# Minibinder variants against a Spirosoma GCN5-related N-acetyltransferase

Target sequence: MRNTNFRSSNYSLYQFEQQDWMALKRIRLEALRLEPALFGSSLEENARLPDTSWQERLAAHNRAYFGLFLPDGDCIGLSAVTQQINLANSVVLIASYIKKQHRGQGLSKLFYDARIEWAKQHGYAKAIVSHRDTNLVSRAASQRAGFQFTHLTERVWPDGTRSNEWFYELIL

Starting binder: MKTFLEKGVEVLNKAIRDDNKFEEAAKKYLREALAEVGGDESKVEELAEKHKDALRNGDLDPLLEAIQRMAR

Folding the sequences together gives this model.
Amino acid sequence: MRNTNFRSSNYSLYQFEQQDWMALKRIRLEALRLEPALFGSSLEENARLPDTSWQERLAAHNRAYFGLFLPDGDCIGLSAVTQQINLANSVVLIASYIKKQHRGQGLSKLFYDARIEWAKQHGYAKAIVSHRDTNLVSRAASQRAGFQFTHLTERVWPDGTRSNEWFYELIL
Amino acid sequence: MKTFLEKGVEVLNKAIRDDNKFEEAAKKYLREALAEVGGDESKVEELAEKHKDALRNGDLDPLLEAIQRMAR
Repeated sequence: MRNTNFRSSNYSLYQFEQQDWMALKRIRLEALRLEPALFGSSLEENARLPDTSWQERLAAHNRAYFGLFLPDGDCIGLSAVTQQINLANSVVLIASYIKKQHRGQGLSKLFYDARIEWAKQHGYAKAIVSHRDTNLVSRAASQRAGFQFTHLTERVWPDGTRSNEWFYELIL
Repeated sequence: MKTFLEKGVEVLNKAIRDDNKFEEAAKKYLREALAEVGGDESKVEELAEKHKDALRNGDLDPLLEAIQRMAR
């Protein structure tokens, strides 16, 4: 039985378990294919990964992947939370994606609530989120979830463009 | 050595934010760290596998100690 059910109308949110690695692979590769400008990773890099790479993501104890599901079991969204290296009291919220036809219904809140609760349950003191400067949807969602801007850094994105990454934090 | 490790942590945390395969980023960083200290770069896979669980959980200390021993 899956834990951590957050519900909104016809949607259910569950944490991915080891047996869900194919669903994780599918939704992550879809996100990179359809929204390449939003992510710091490319479809090409991820499509070459062996199956064990996807399985290992779900084996780690310092991270959690969440899926958003329709009643028929179709996964229509992904989001994750993971510990930062050498910052043992901090997590970062990453990899958020919702299929286009399901957007505009406030579903990102379900992902924020689940990841924040996971971080609190695992004893973390701070959560961080970042987004590409043109991603105003993520900016608004992060602010609605109570995150506060901390700084920006310039980086090169997979499309070769140099632009800012905006960082936010939430004290847990 | 400590300055290079700090830069490596930044690279690894960027890989984490990008949801890239952490272990491949760690191997790349390890290869660069071994080269910097004159260590045996053929040991990259062995060291990564030996310390895989620590790396998976964000603990770089055992790997740093092993690299420092190779600098001798």

All structures and outcomes here were computed, and none was checked by experiment.

## Binder helix 4 and the surrounding scaffold

The first variant put phenylalanine in place of binder Leu64, which had no stable target contact. It was superior to the starting design by the score and became the baseline. Phe64 made no stable contact either, although binder Asp61 gained a hydrogen bond to target Asn86 and other contacts shifted. The larger ring may have acted indirectly, through the packing of helix 4.

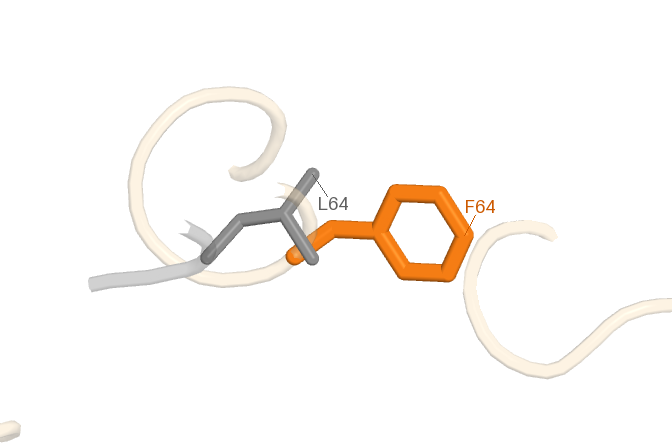
Phenylalanine (orange) in place of binder Leu64 (gray), with no target residues, otherwise blue, near enough to be drawn. The close-ups each come from a single predicted structure, whose polar contacts are dashed; some don't hold up in repeat predictions, and the text doesn't count them.

The next variant had arginine in place of binder Lys14, glycine in place of Phe22, lysine in place of Arg56 and asparagine in place of Gly58. Lys14 had lain near target Arg155, and Phe22 against target Ile85. The backbone of Arg56 had hydrogen-bonded to target Asn62, and that of Gly58 to target Gln83 and Asn86. The set was predicted to be beneficial and was carried forward. Arg14 now packed against target Arg155 despite their like charges, and Lys56 against target Glu56, while Gly22 and Asn58 only grazed the target. Binder Leu12, Arg17 and Asn20 gained contacts with target Ile85, Ile94 and Glu45, respectively. These may have outweighed the losses, but no single edit could be credited.

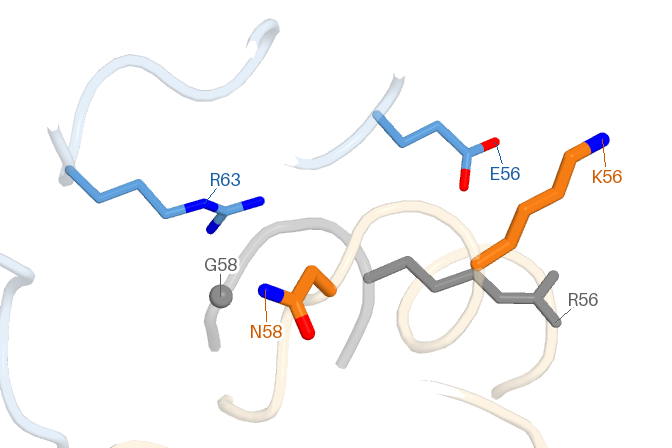
Asparagine in place of binder Gly58 and lysine in place of Arg56, by target Glu56 and Arg63, with the old binder overlaid on the new pose.

Valine in place of binder Glu36 and alanine in place of Met70 altered two positions without lasting target contacts. This variant was superior by the score and became the baseline. Neither new residue engaged the target. Binder Asp18 gained a backbone hydrogen bond to target Ser41 and binder Asp19 regained packing against target Arg28, but other contacts lapsed, leaving the cause unclear.

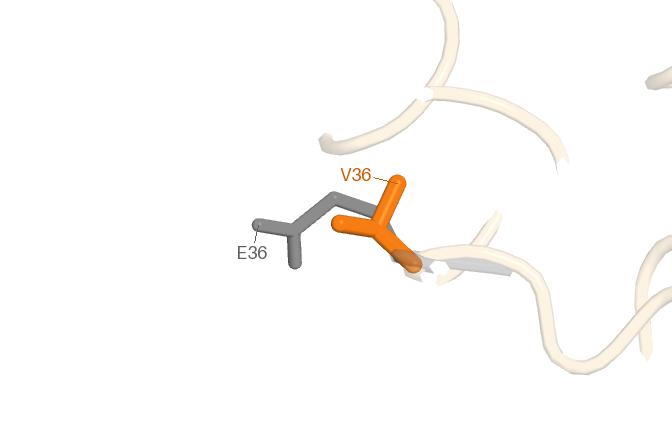
Valine in place of binder Glu36, with no target residue in range.

## Binder helix 1 and the loops

One variant combined tyrosine in place of binder Val9, valine in place of Leu12, aspartate in place of Lys21 and lysine in place of Asn57. Val9 and Leu12 had packed against target Ile85, Val9 also against target Asn86. Lys21 had rested on target Arg57, and Asn57 had brushed target Glu56. By the score, the variant was inferior to the baseline. Tyr9 just reached target Asn86, the other new residues held no contact, and binder Leu60 left target Ile85. Reduced cover of that hydrophobic side chain was a plausible cause.

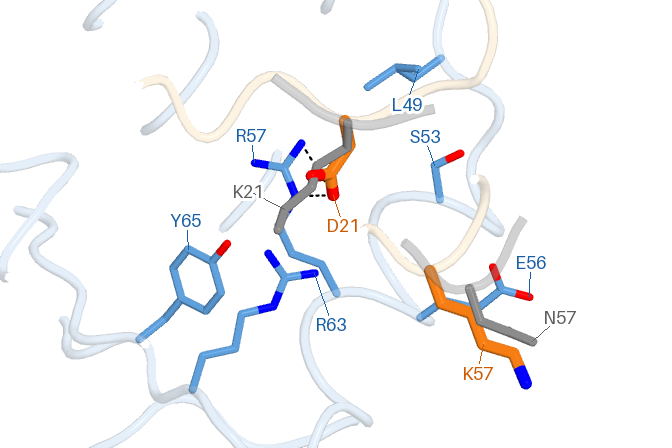
Aspartate in place of binder Lys21 and lysine in place of Asn57, near target Ser53, Glu56, Arg57 and Arg63.

Histidine in place of binder Asn13 came with asparagine in place of Lys28 and leucine in place of Asn58. Asn13 had packed against target Gln84 and Ile85 and hydrogen-bonded to the latter's backbone. Lys28 had formed a salt bridge with target Glu45, whereas Asn58 had made only glancing contacts. The combination was predicted to be strongly deleterious, and the binder could not be placed reliably. Losing the hydrogen bond or the salt bridge may have contributed.

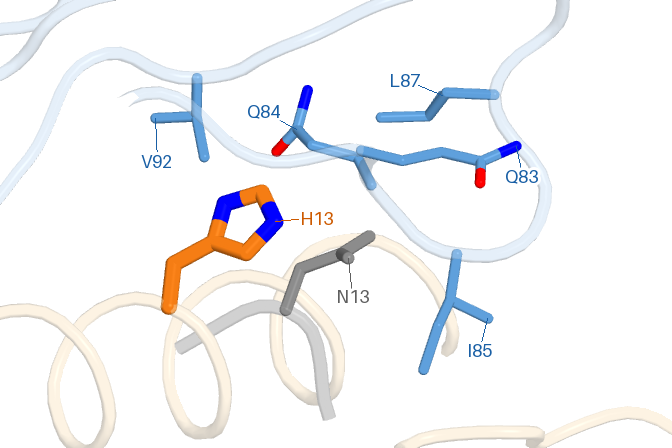
Histidine in place of binder Asn13, overlaid on the baseline pose by target Gln84 and Ile85.

Next came phenylalanine in place of binder Val9, histidine in place of Asp18 and serine in place of Asn20. Val9 had touched target Ile85 and Asn86, and Asn20 target Ser41 and Glu45. Asp18 had paired with target Arg155, packed against target Gly40 and made backbone hydrogen bonds to target Arg28 and Ser41. The variant was far inferior by the score. No dependable binding pose emerged, possibly because histidine lacked the negative charge that complemented target Arg155.

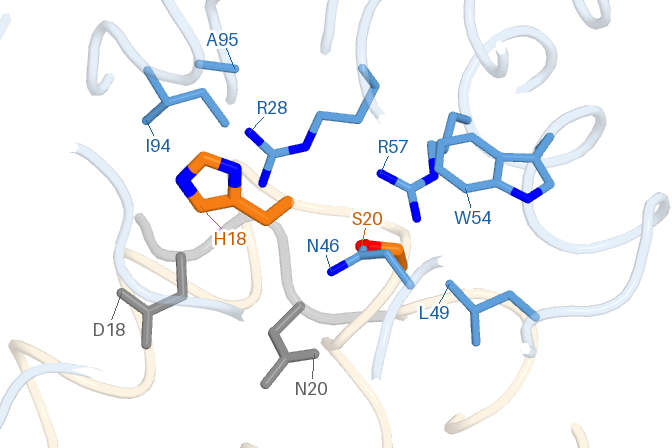
Histidine in place of binder Asp18 and serine in place of Asn20, overlaid on the baseline pose near target Arg28, Asn46 and Arg57.

Alanine in place of binder Phe4 removed a ring with no persistent target contact. The edit was predicted to be neutral and was not kept. Ala4 likewise stayed clear of the target, suggesting that the interface did not need bulk here.

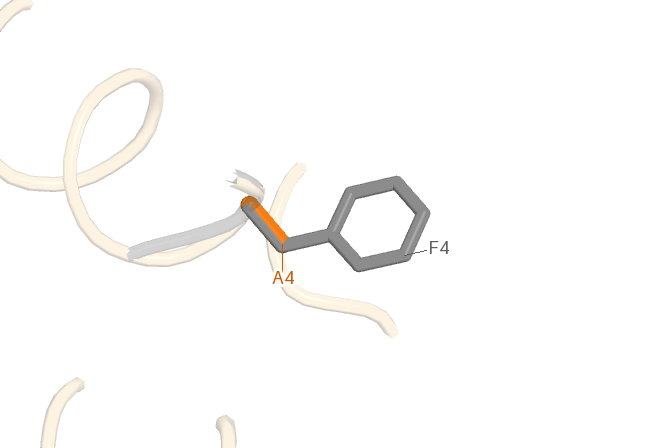
Alanine in place of binder Phe4, with no target residue nearby.

## The target's arginines and Ile85

Asparagine in place of binder Asp18 was paired with glutamate in place of Asp19. Asp18 had formed the salt bridge to target Arg155. Asp19 had bridged target Arg28 and Arg57, hydrogen-bonded to target Tyr65 and packed against target Ile94. The pair was predicted to be highly deleterious and left the binder's position uncertain. One edit removed a charge and the other lengthened a side chain, and either could have upset this polar network.

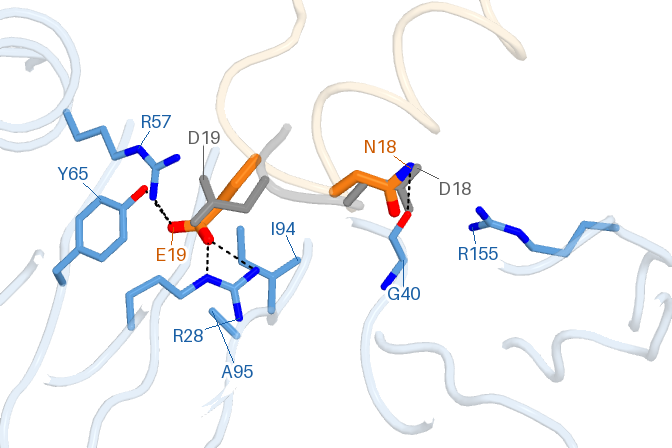
Asparagine in place of binder Asp18 and glutamate in place of Asp19, among target Arg28, Arg57, Tyr65 and Arg155.

Another variant had leucine in place of binder Asn58 and tyrosine in place of Phe64. Asn58 had skimmed target Ser53, Glu56 and Arg63, and Phe64 by now packed against target Ile85 and Asn86. The score rated the variant inferior. Leu58 held no contact, Tyr64 retained only target Ile85, and binder Val9 also lost target Asn86. The added hydroxyl may have disturbed this corner, though the edits were not separated.

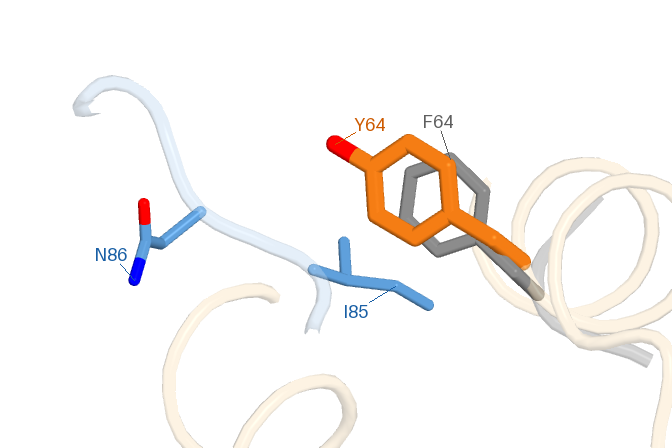
Tyrosine in place of binder Phe64, beside target Ile85 and Asn86.

Glutamate in place of binder Asp18, the partner of target Arg155, Gly40, Arg28 and Ser41, added one methylene group. It proved markedly inferior by the score. Glu18 kept all those contacts, and only the packing of binder Asp19 against target Arg28 disappeared. The contacts explained little, but the result suggested that length mattered here even with charge preserved.

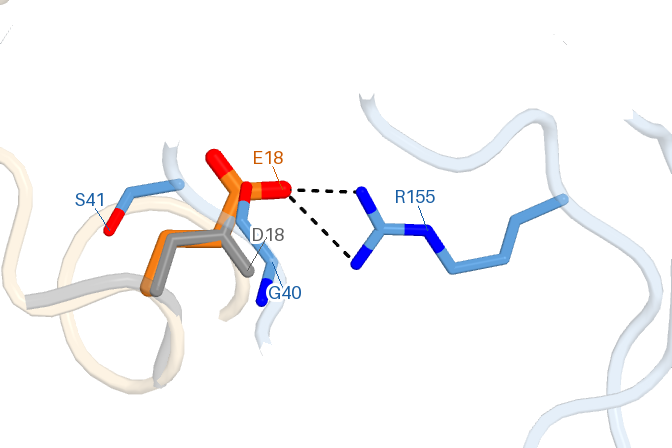
Glutamate in place of binder Asp18, by target Gly40, Ser41 and Arg155.

## Binder helices 2 and 3 and the adjoining interface

Valine in place of binder Ala26, phenylalanine in place of Leu34 and glutamate in place of Ser42 changed residues with no regular target contact. Together they were predicted to be beneficial, and the variant became the baseline. The new side chains also stayed off the target. However, binder Arg17 regained target Ile94 and binder Asn58 formed hydrogen bonds to target Asn62, while binder Asp19 lost target Arg28 and binder Asp18 lost target Ser41. Altered helix packing may have repositioned the binding face.

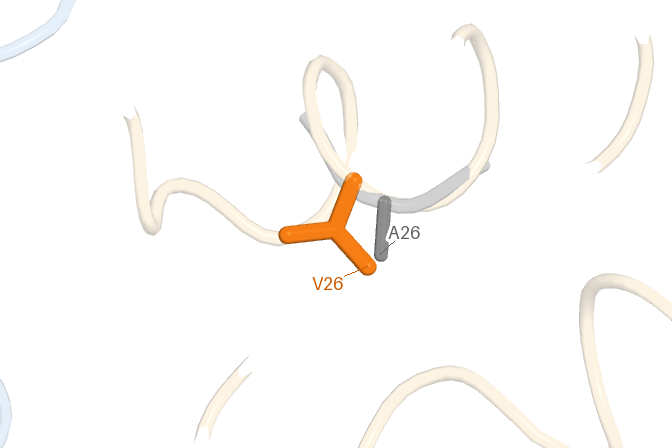
Valine in place of binder Ala26, with no target residue close enough to show.

A further variant carried glutamate in place of binder Asp18, tyrosine in place of Asp19, arginine in place of Lys56 and lysine in place of Phe64. The aspartates had paired with target Arg155 and Arg57, respectively. Lys56 had lightly touched target Arg63, and Phe64 had covered target Ile85. The prediction was strongly deleterious, with no credible placement of the binder. Glu18 had already been costly alone, and giving up an acid and a hydrophobic ring probably added to the damage.

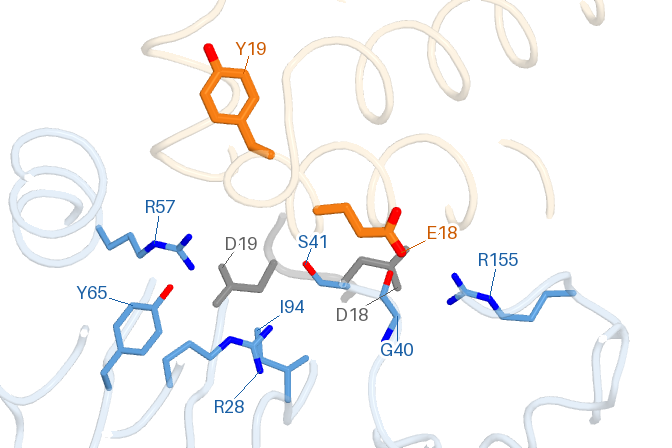
Glutamate in place of binder Asp18 and tyrosine in place of Asp19, overlaid on the baseline pose among target Arg28, Arg57, Tyr65 and Arg155.

Tryptophan in place of binder Arg14 and tyrosine in place of Leu63 replaced residues that had packed against target Arg155 and Ile85, respectively. The score placed this variant as far inferior. Neither ring kept a target contact, and binder Arg17, Asp19 and Asn58 each lost an interaction. The bulkier side chains may have fitted poorly, outweighing any relief of repulsion near target Arg155.

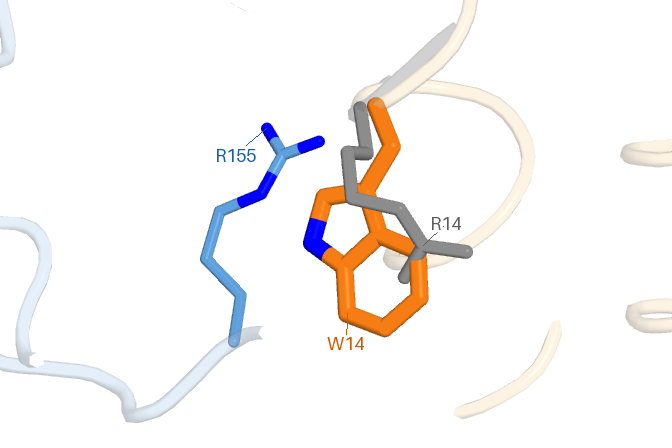
Tryptophan in place of binder Arg14, by target Arg155.

## Around target Gly40 and the neighbouring strands

Aspartate in place of binder Asn20 altered a residue that had packed against target Ser41 and hydrogen-bonded to target Glu45. The effect was predicted to be neutral, and the baseline stood. Asp20 kept the packing but traded the hydrogen bond for a nearby like charge, so that bond apparently contributed little.

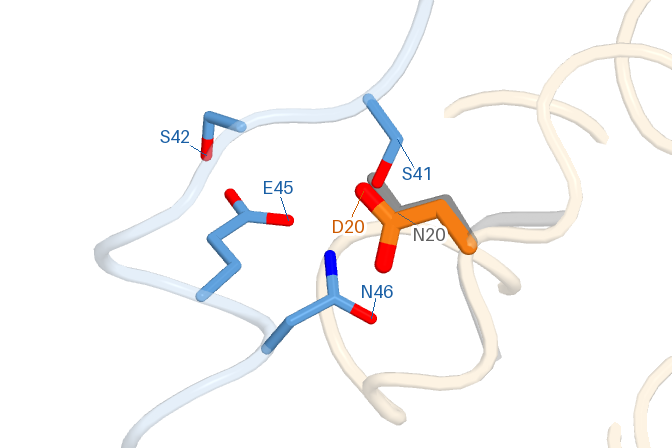
Aspartate in place of binder Asn20, near target Ser41, Glu45 and Asn46.

Phenylalanine in place of binder Tyr29 removed the hydroxyl from a residue in marginal contact with target Gly40. This edit was predicted to be severely deleterious. Phe29 lost that contact, binder Arg17 left target Ile94, and binder Asn20 left target Ser41. These modest changes did not account for so large an effect.

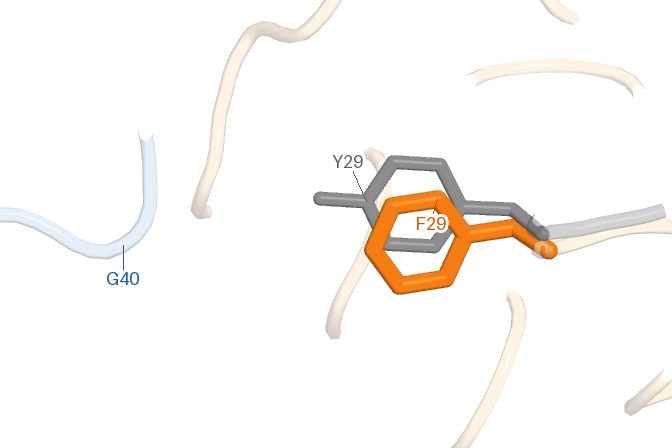
Phenylalanine in place of binder Tyr29, near target Gly40.

Valine in place of binder Ile16 was combined with asparagine in place of Arg17 and tyrosine in place of Lys21. Ile16 had touched target Gln84 and Ile85, and Lys21 target Arg57. Arg17 had lain across target Val92, Ile94 and Phe167 and formed a salt bridge with target Glu165. The variant was greatly inferior by the score. Val16 kept only target Ile85, Tyr21 packed against target Arg63, and Asn17 merely hydrogen-bonded to target Gln84. Losing arginine's reach and charge was a likely contributor.

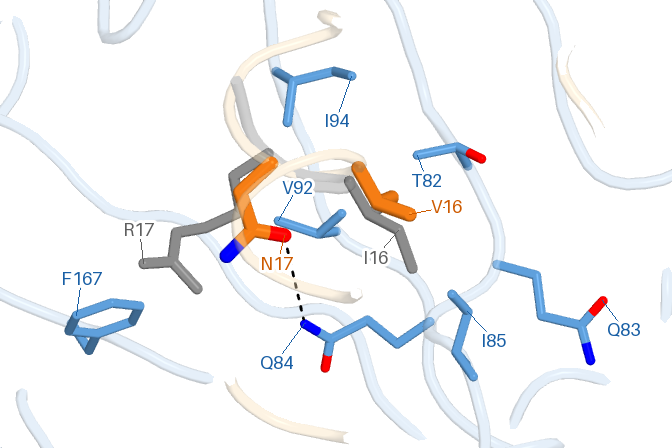
Valine in place of binder Ile16 and asparagine in place of Arg17, by target Gln84, Ile85, Val92, Ile94 and Phe167.

Alanine in place of binder Tyr29 removed the whole ring that had grazed target Gly40. The score showed essentially no change, and the edit was not adopted. Ala29 made no target contact, and binder Asn20 again left target Ser41. Because alanine also lacks the hydroxyl, its loss alone could not explain the phenylalanine result.

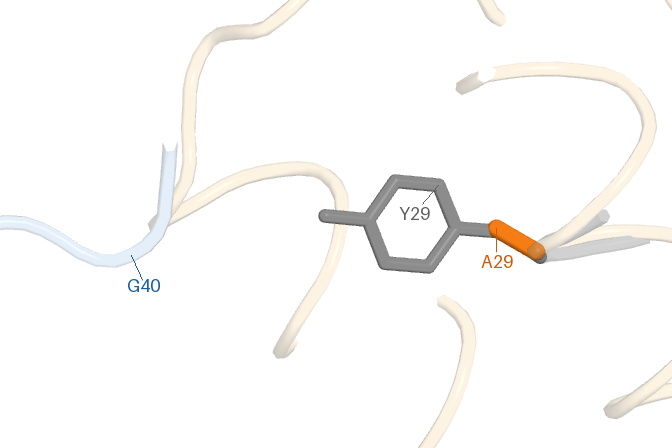
Alanine in place of binder Tyr29, near target Gly40.

Methionine in place of binder Arg17 put an uncharged chain where arginine had contacted target Val92, Ile94, Phe167 and Glu165. It was predicted to be strongly deleterious. Met17 still packed against target Val92 and Phe167 but lost Ile94 and the Glu165 salt bridge. Hydrophobic contact alone was apparently insufficient.

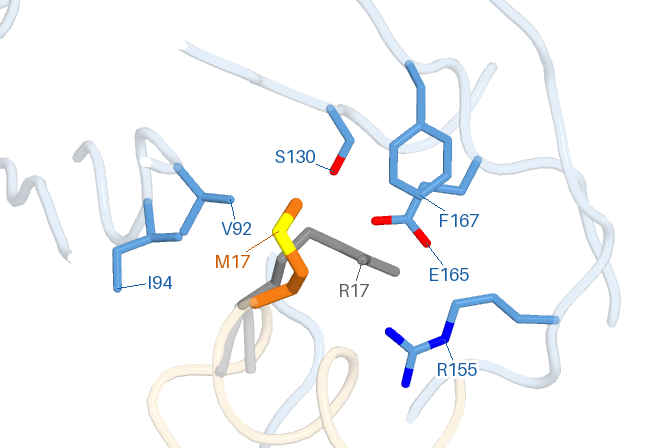
Methionine in place of binder Arg17, among target Val92, Ile94, Arg155, Glu165 and Phe167.

## The interface as a whole

The best design was the baseline reached with Val26, Phe34 and Glu42. It also carried Arg14, Gly22, Val36, Lys56, Asn58, Phe64 and Ala70, had a confidently predicted interface, and was far superior to the start by the score.

Final binder: MKTFLEKGVEVLNRAIRDDNKGEEAVKKYLREAFAVVGGDEEKVEELAEKHKDALKNNDLDPLFEAIQRAAR

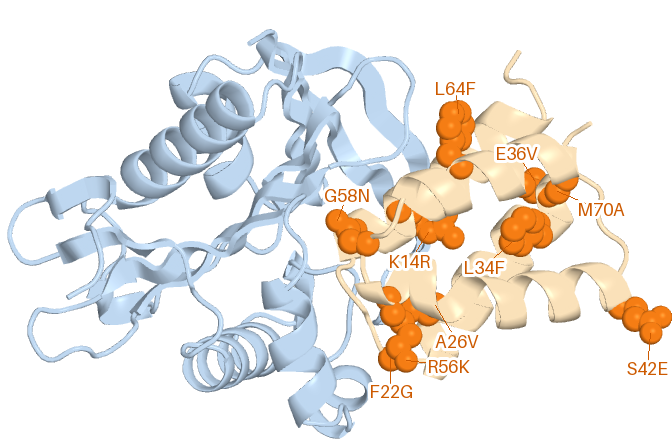
The final complex, with the target pale blue, the binder pale orange and side chains differing from the start as orange spheres.

The predictions favored a long, positive side chain at binder position 17, lying across target Val92, Ile94 and Phe167 and pairing with Glu165. They favored a short acid at binder position 18, facing target Arg155. Binder Asp19, facing target Arg57 and Tyr65, also appeared worth keeping, although it was never edited alone.

Around target Ile85, the favored arrangement was a hydrophobic cluster of binder Val9, Leu12, Ile16, Leu60, Leu63 and Phe64, with Asn13 hydrogen-bonding to the target backbone. Binder Asn58 supplied a polar contact to target Asn62. Alanine was tolerated at binder positions 4 and 29 and aspartate at 20, and several predicted gains came from edits outside the contact surface.

The predictions argued against lengthening binder Asp18, replacing Arg17 with an uncharged residue, and phenylalanine in place of Tyr29. More tentatively, since those edits came in groups, they disfavored aromatic rings at binder positions 9, 14 and 63 and any thinning of the cover over target Ile85.